Mutating a minibinder against the GTPase MeaB

The target is the methylmalonyl-CoA mutase-associated GTPase MeaB from a Betaproteobacteria bacterium.

Target sequence: MLARERRAIARAISEIENGSAEGEALSRQLARQCGRARVVGVTGPPGAGKSTLVAALAKALVAQGRSVAVVAVDPSSPLTGGALLGDRIRMSDVQGHDGVYIRSLASRGHPGGVSRATGRVAALLDAAGFDVVLIETVGAGQSEVDIAKIAPTRLVVCPPGLGDDVQALKAGILEIADAFVVNKADLEGAERTAQELIATLALQMGAKRPVFSTVATSGRGVDALAGWLLEREAALAA

Starting binder sequence: SVREELEEFLEEFIEAAKKSKNLQQLDSAFNDFVSDLQYIMAKNPDFEAIKEDLEEFLSKAKEAYKFFEAYLEKLAQ

Co-folded model of the target and the binder:
Amino acid sequence: MLARERRAIARAISEIENGSAEGEALSRQLARQCGRARVVGVTGPPGAGKSTLVAALAKALVAQGRSVAVVAVDPSSPLTGGALLGDRIRMSDVQGHDGVYIRSLASRGHPGGVSRATGRVAALLDAAGFDVVLIETVGAGQSEVDIAKIAPTRLVVCPPGLGDDVQALKAGILEIADAFVVNKADLEGAERTAQELIATLALQMGAKRPVFSTVATSGRGVDALAGWLLEREAALAA
Amino acid sequence: SVREELEEFLEEFIEAAKKSKNLQQLDSAFNDFVSDLQYIMAKNPDFEAIKEDLEEFLSKAKEAYKFFEAYLEKLAQ
């Protein structure tokens, strides 16, 4: 992957994020080319370890021969993308990680901007040839509802201490998830949180939604999650 | 060398940050630097040998970003 190609992607994303005439024209052109990539939303409450999980998941997907773009949506600054890159640097001791691209989008106090730019950026990355686009969002509420409009597959990441407070998750979050991930599963409370999620989901009508347990720092459970994503992708393509 | 490339990319970021008139331009400059780091990671198969340098220069860029962010926010007042 050439430096010119990665900078060209970065510049195109900036034009889309800024709402320039160039970004608008590009977005219209790309709308005709989309539909190849799997777009996966990753959300959940603070403290769940979403960034570390996204990095571990991207590594597992690359190991399965997929190119992965990661879009980190942070309302305050682009430093979230820098944090994701730092996590990948610290977690990776494997050669040839040129299959992952990481970019942050900052809304700077405009939460509604997440929906406007994020979908167009996902379309750009799809057209650029990435197989999987992982979108990490911060916080709960409207931003998670908006990500459901963009990402056909949604993961909700839960911290181990959620336990009996599963009902404290906003109802919209429980409804949009295709799967739940209890991260930091080596910590006290993780099994209880998983059991409460399973019990809560058992009371709902409809298709059963899986609950994965992961330790993103070590990679435990991440291969099972990646496998589920790839199986879901294959079923949709059939 | 890799360290010389990292020094050049960081210098380019700092120069762009100095010229930034608003946070959007600063953010764009920082995102260019992050893309440059990812390019270096992609072309260097001996990743373990450059890992500490990558972490060092990312940290330097984050600190520079915070400085210019604070400066631009004061100018906007």
């Amino acid at each position: 992957m050439l430096a010119r190609e990665r900078r060209a992607i970065a510049r195109a994303i900036s034009e889309i994020e800024n709402g320039s005439a160039e970004g608008e024209a590009l977005s219209r052109q790309l709308a005709r080319q989309c539909g190849r990539a799997r777009v996966v939303g990753v959300t959940g409450p603070p403290g769940a370890g979403k960034s570390t999980l996204v990095a571990a998941l991207a590594k597992a997907l690359v190991a399965q021969g997929r190119s992965v773009a990661v879009v980190a949506v942070d309302p305050s600054s682009p430093l979230t993308g820098g944090a994701l890159l730092g996590d990948r640097i610290r977690m990776s001791d494997v050669q040839g990680h040129d299959g992952v691209y990481i970019r942050s989008l900052a809304s700077r106090g405009h939460p509604g901007g997440v929906s406007r730019a994020t979908g167009r950026v996902a379309a750009l990355l799809d057209a650029a040839g990435f197989d999987v686009v992982l979108i990490e969002t911060v916080g709960a509420g409207q931003s998670e509802v908006d990500i459901a409009k963009i990402a056909p597959t949604r993961l909700v990441v839960c911290p181990p201490g959620l336990g009996d407070d599963v009902q404290a998750l906003k109802a919209g979050i429980l409804e949009i998830a295709d799967a739940f991930v209890v991260n930091k599963a080596d910590l006290e409370g993780a099994e209880r949180t998983a059991q409460e999620l399973i019990a809560t989901l058992a009371l709902q009508m409809g298709a059963k939604r899986p609950v994965f347990s992961t330790v993103a720092t070590s990679g435990r459970g991440v291969d099972a999650l990646a496998g589920w994503l790839l199986e879901r992708e294959a079923a949709l393509a059939a | 060398s890799v360290r010389e490339e990292l020094e050049e990319f960081l210098e380019e970021f700092i120069e762009a940050a100095k010229k930034s008139k608003n946070l959007q331009q600063l953010d764009s400059a920082f995102n260019d630097f992050v893309s440059d780091l990812q390019y270096i990671m992609a072309k260097n198969p001996d990743f373990e040998a450059i890992k500490e340098d990558l972490e060092e220069f990312l940290s330097k860029a984050k600190e520079a970003y915070k400085f210019f962010e604070a400066y631009l926010e004061k100018l906007a007042q």

Nothing was measured in a lab: every structure and every effect described here is a computer prediction.

Round 1. Relative to the starting binder, D36W seemed to favor complex formation in the model. In the binder's second helix, Asp36 had formed a salt bridge with target Arg7, whereas Trp36 lay against Arg6 and Arg7. Aromatic rings pair well with arginine, which may have helped, but the pose also shifted, bringing binder Gln24 to the backbone of target Ala106. The mutant became the parent sequence.

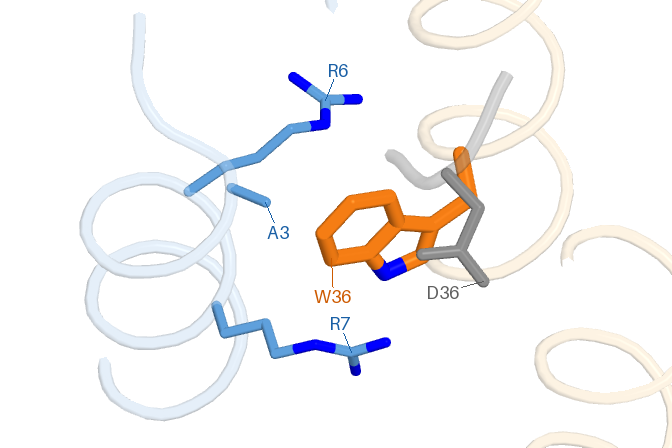
D36W beside target Ala3, Arg6 and Arg7, with the old side chain gray, the new one orange and target residues blue. Each close-up shows one of several predicted models, with close polar atoms joined by dashes; only those that persist from model to model count as bonds in the text.

Round 2. In this model, W36D, A42V and H47 replacing phenylalanine (F47H) together appeared to leave the binder better at binding. In another shifted pose, the restored Asp36 formed salt bridges with target Arg7 and Arg11. Val42 reached target Arg6 and Gly96, where alanine had only grazed Val94 and His97, and position 47, in the third helix, moved from target Arg90 to Gly96. No single mutation could be credited, and all three were carried forward.

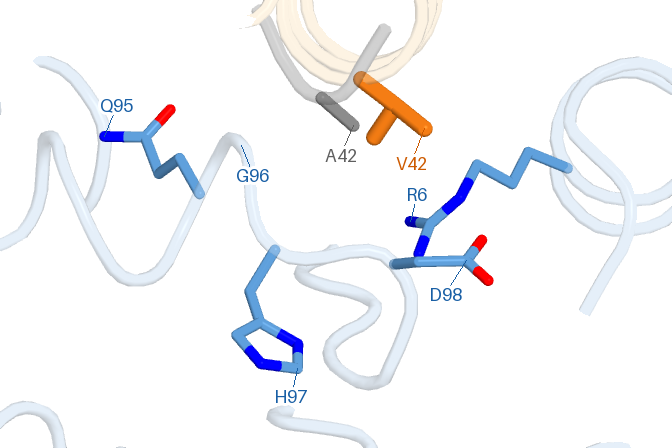
A42V near target Arg6, Gly96 and Asp98, with the old binder laid onto the new pose.

Round 3. Adding Q24H, S35D and V42M was predicted to make binding much weaker. His24 traded the hydrogen bond to target Ala106 for one to Asn18, Asp35 paired with target Arg103, and Met42 left Gly96 for Leu2 and Ala3. The binder shifted and its Glu12 lost a salt bridge to target Arg7, so the new contacts may have come at the expense of the overall fit. The parent sequence stayed.

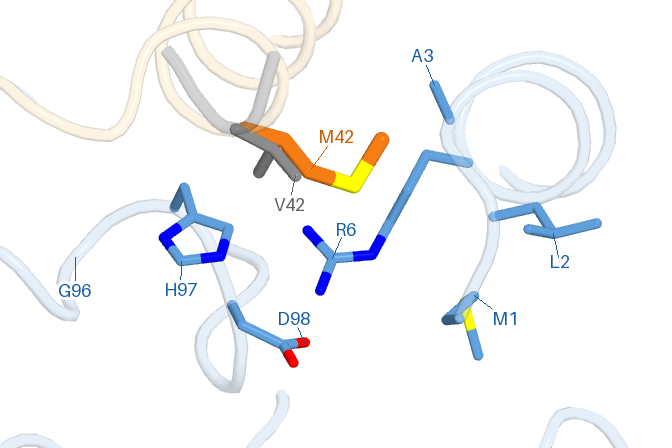
V42M near target Leu2, Ala3, Arg6 and Gly96.

Round 4. With S28A, F30Y and Q38L, predicted affinity fell far below that of the parent sequence, and the set was dropped. Ser28 had hydrogen-bonded to target Glu17 and Asn18, Phe30 had rested on Pro78, and Gln38 had bonded to the backbone of Ile102. Leucine's side chain cannot make that bond, a plausible cost, but the mutant could not be placed reliably enough to tell.

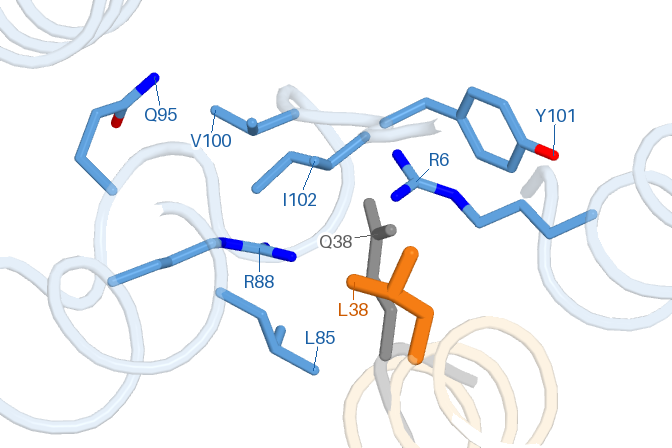
Q38L near target Gln95, Val100, Tyr101 and Ile102.

Round 5. L58A seemed to leave modelled complex formation essentially unaffected. Neither leucine nor alanine at this third-helix position kept a steady hold on the target, which probably explained the tolerance. Leu58 was retained.

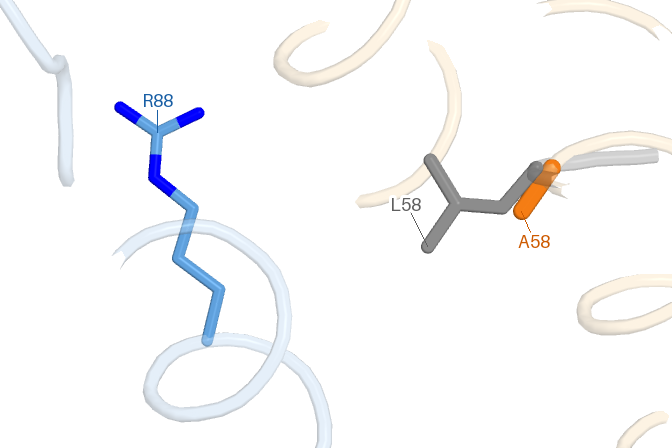
L58A with target Arg88.

Round 6. In the model, M41A, V42A and H47Y appeared to make the binder far worse at binding. Met41 had covered target Ser92, Gln95 and Gly96, and Val42 had met Arg6 and Gly96, but the two alanines hardly reached the surface. Tyr47 touched Gln95 instead of Gly96. Lost packing at the end of the second helix was a likely cause, and the parent sequence stood.

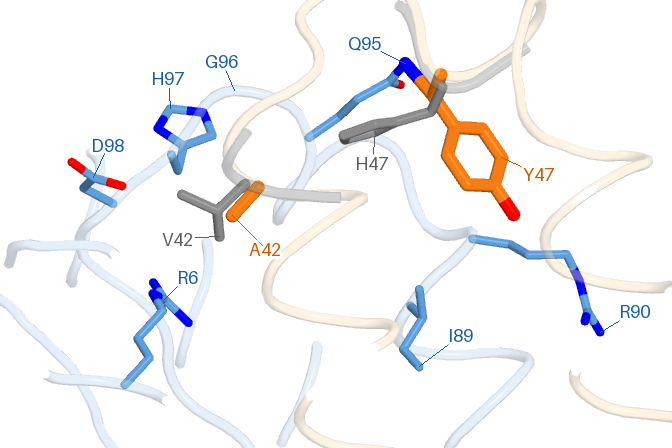
V42A and H47Y near target Arg6, Gln95 and Gly96.

Round 7. Introducing F30A, D32S and D36N was expected to weaken binding greatly. Ala30 lost the ring's contact with target Pro78. Ser32 gave up salt bridges to target Arg11 and Arg103, and Asn36 those to Arg7 and Arg11. Removing two negative charges opposite this arginine-rich surface probably hurt, though the missing ring could also have mattered. None was kept.

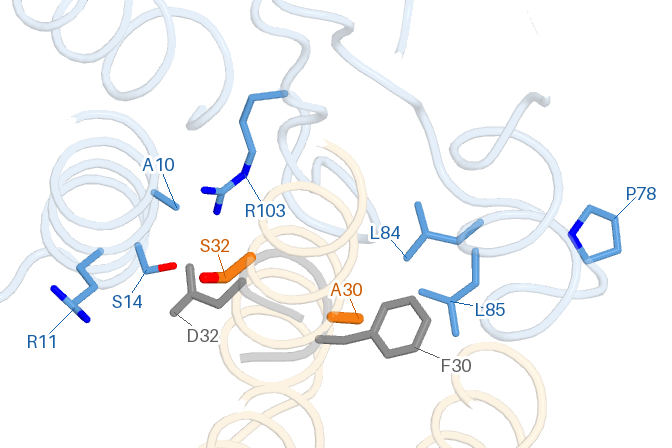
D32S and F30A near target Arg11, Ser14, Pro78 and Arg103.

Round 8. For L23V, Y39E and M41A, computed affinity was sharply diminished. Position 23 only brushed target Arg108 before and after, and Glu39 met target Ala3 and Arg7 as tyrosine had. The clearest change was again at Ala41, which lost most of methionine's packing, while neighboring Val42 slipped off target Gly96. This suggested, without isolating it, a role for Met41. The set was discarded.

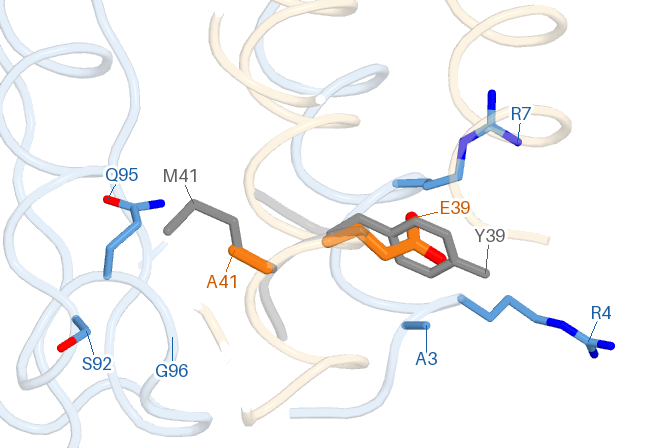
Y39E and M41A near target Ala3, Arg7, Gln95 and Gly96.

Round 9. Relative to the parent sequence, K62Q made no clear difference to predicted complex formation. Lysine and glutamine both leaned on target Leu79 from the third helix, so the contact apparently did not need a positive charge. Lys62 stayed.

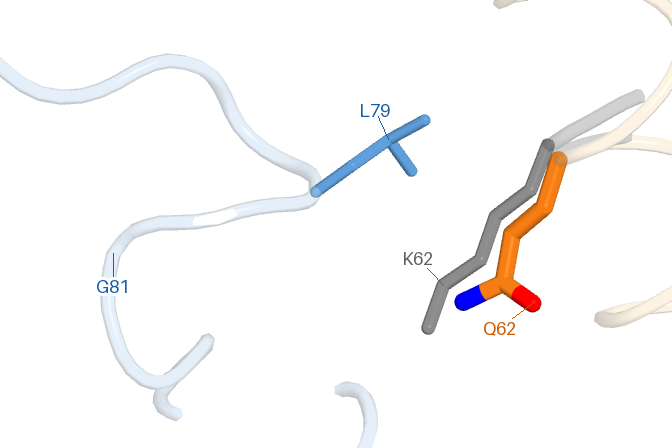
K62Q beside target Leu79 and Gly81.

Round 10. S28V, D32E and K66L appeared to leave the modelled binder better at binding. Val28 replaced serine's hydrogen bonds with packing against target Ser14, Glu17 and Asn18. The longer Glu32 kept the hydrogen bond to target Ser14 and lay along Ala10 and Arg11, without aspartate's salt bridges. Leu66 offered target Leu79 a fully nonpolar partner in place of lysine. Better packing may have outweighed the lost polar bonds, and the trio entered the parent sequence together.

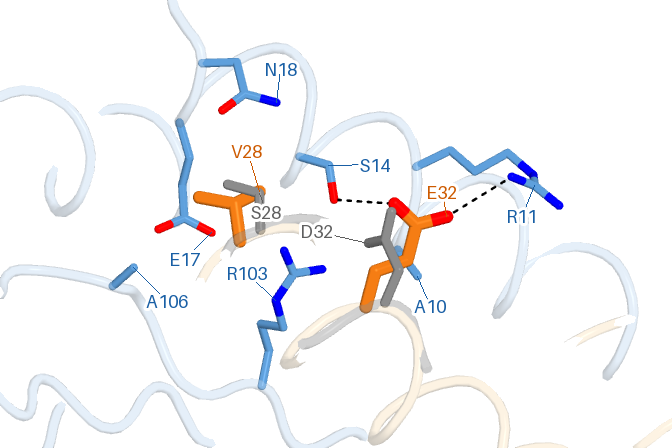
S28V and D32E near target Arg11, Ser14, Glu17 and Asn18.

Round 11. Adding Y65Q was predicted to leave binding about the same. Tyr65 had rested on target Pro78 and Leu79 and hydrogen-bonded to Arg108. Gln65 made no lasting contact, and binder Phe30 and Lys62 also let go of that loop. The contacts did not explain why so much loss was tolerated, though the loop may have contributed little. Tyr65 was retained.

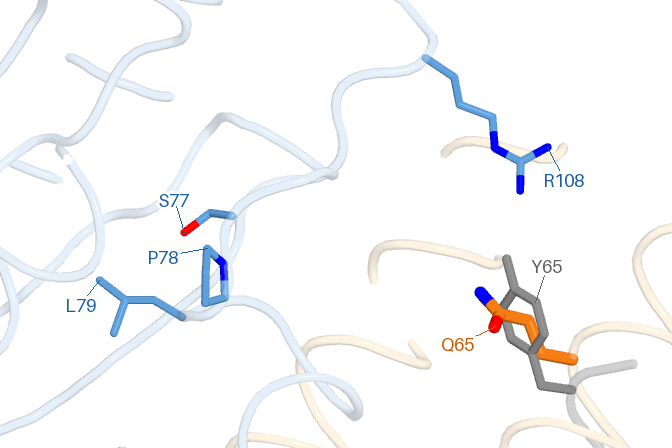
Y65Q near target Pro78, Leu79 and Arg108.

Round 12. Under Q25M, predicted affinity dropped steeply. Gln25, early in the second helix, had only skimmed target Asn18, and Met25 found no steady partner, so the local contacts did not account for the drop. The pose did shift, separating binder Gln24 from target Ala106 and binder Phe9 from target Arg7. The mutation was rejected.

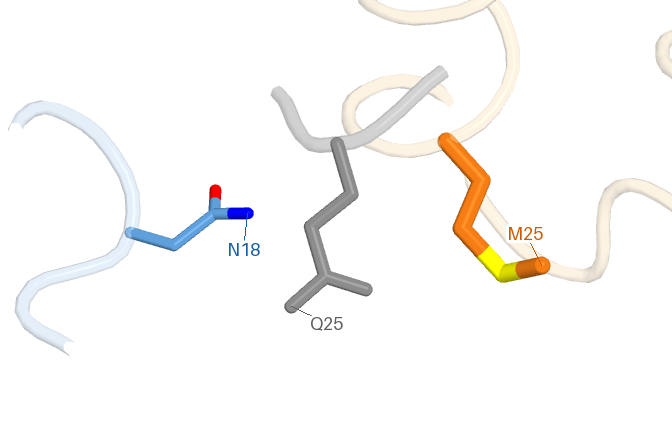
Q25M with target Asn18.

Round 13. E32D, V42S and H47Y seemed to strongly disfavor complex formation in the model. Asp32 regained a salt bridge to target Arg103 but no longer lay along Ala10 and Arg11. Ser42 lost valine's contacts with target Arg6 and Gly96, and Tyr47 left Gly96 for Ile89 and Ser92. The new polar bonds apparently did not make up for the lost packing, and the parent sequence was unchanged.

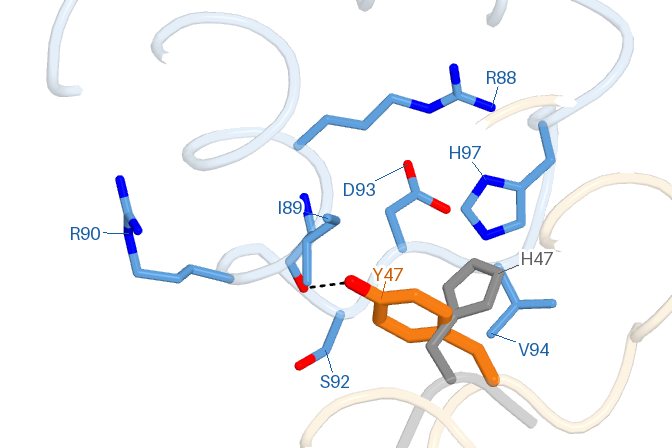
H47Y near target Ile89, Arg90 and Ser92.

Round 14. In this model, N31M appeared to leave the binder far worse at binding. Midway along the second helix, Asn31 had sat against target Arg103 and Ser104, hydrogen-bonding to the Ser104 backbone. Met31 touched Pro78 and Ser104 but could not supply that bond, and the pose shifted. Since this mutation came alone, it pointed to a need for a polar partner at this target strand. Asn31 stayed.

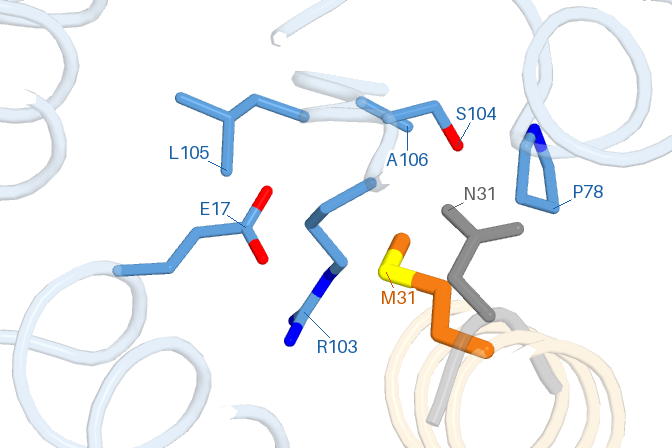
N31M near target Pro78, Arg103 and Ser104.

Round 15. Adding V28T, E32D and V42A was expected to make binding much weaker. Thr28, similar to valine in shape but polar, made only glancing contact with target Ser14, Glu17 and Ala106. Asp32 again exchanged packing for a salt bridge to target Arg103, and Ala42 met only target Ala3. The binder shifted, perhaps because three packing sites loosened at once, and the set was dropped.

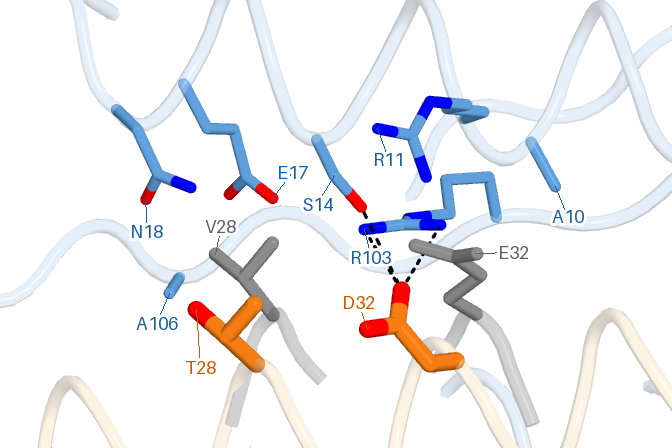
V28T and E32D near target Ser14, Glu17, Asn18 and Arg103.

Round 16. With F9Y, M41Y and Y65W, computed affinity was greatly diminished. Phe9, in the first helix, had lain against target Arg7, Met41 against Gln95 and Gly96, and Tyr65 against Pro78 and Leu79. Each replacement was bulkier, so crowding was possible, but no trustworthy pose emerged to show it. None was carried forward.

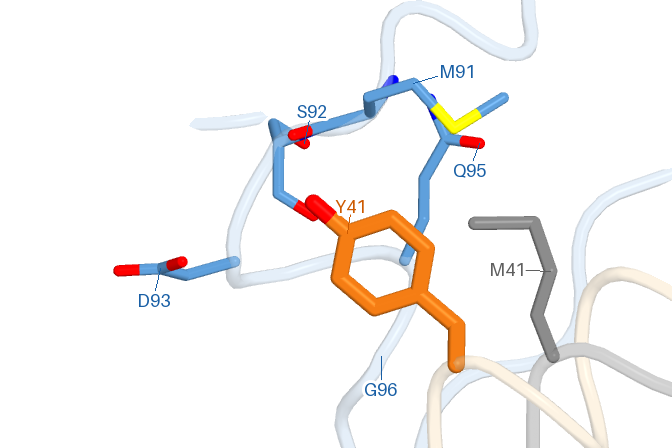
M41Y near target Ser92, Gln95 and Gly96.

The best design came from round 10 and carried S28V, D32E, A42V, F47H and K66L. It was predicted to bind far better than the starting binder, with a confidently modelled interface.

Final binder sequence: SVREELEEFLEEFIEAAKKSKNLQQLDVAFNEFVSDLQYIMVKNPDHEAIKEDLEEFLSKAKEAYLFFEAYLEKLAQ

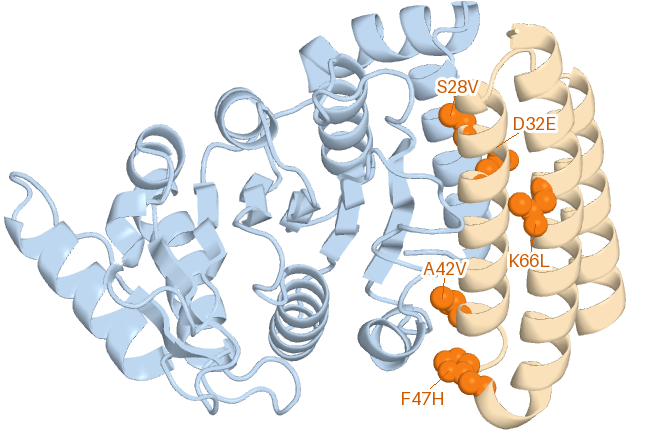
The final complex, with the target pale blue, the binder pale orange and side chains that differ from the start as orange spheres.

The predictions favored an interface carried mainly by the binder's second helix. Asn31 and Gln38 offered amide side chains to the target backbone, at Ser104 and at Gln95, Val100 and Ile102 respectively, and Gln24 bonded to Ala106. Val28 and Glu32 fitted the target helix around Ser14, while Glu12 and Asp36 paired with target Arg7, although tryptophan also served at position 36 in an earlier pose. Met41 and Val42, with His47 nearby, supplied medium-sized side chains around target Gly96. Positions 58, 62 and 65 in the third helix each tolerated a substitution.

The clearest things to avoid, each tested alone, were methionine at binder positions 25 and 31. Combined mutations also argued against shrinking or enlarging Met41 and Val42, putting a nonpolar residue at position 38, or removing the acids at 32 and 36 together. Overall, the predictions favored snug packing and backbone hydrogen bonds over simply adding salt bridges.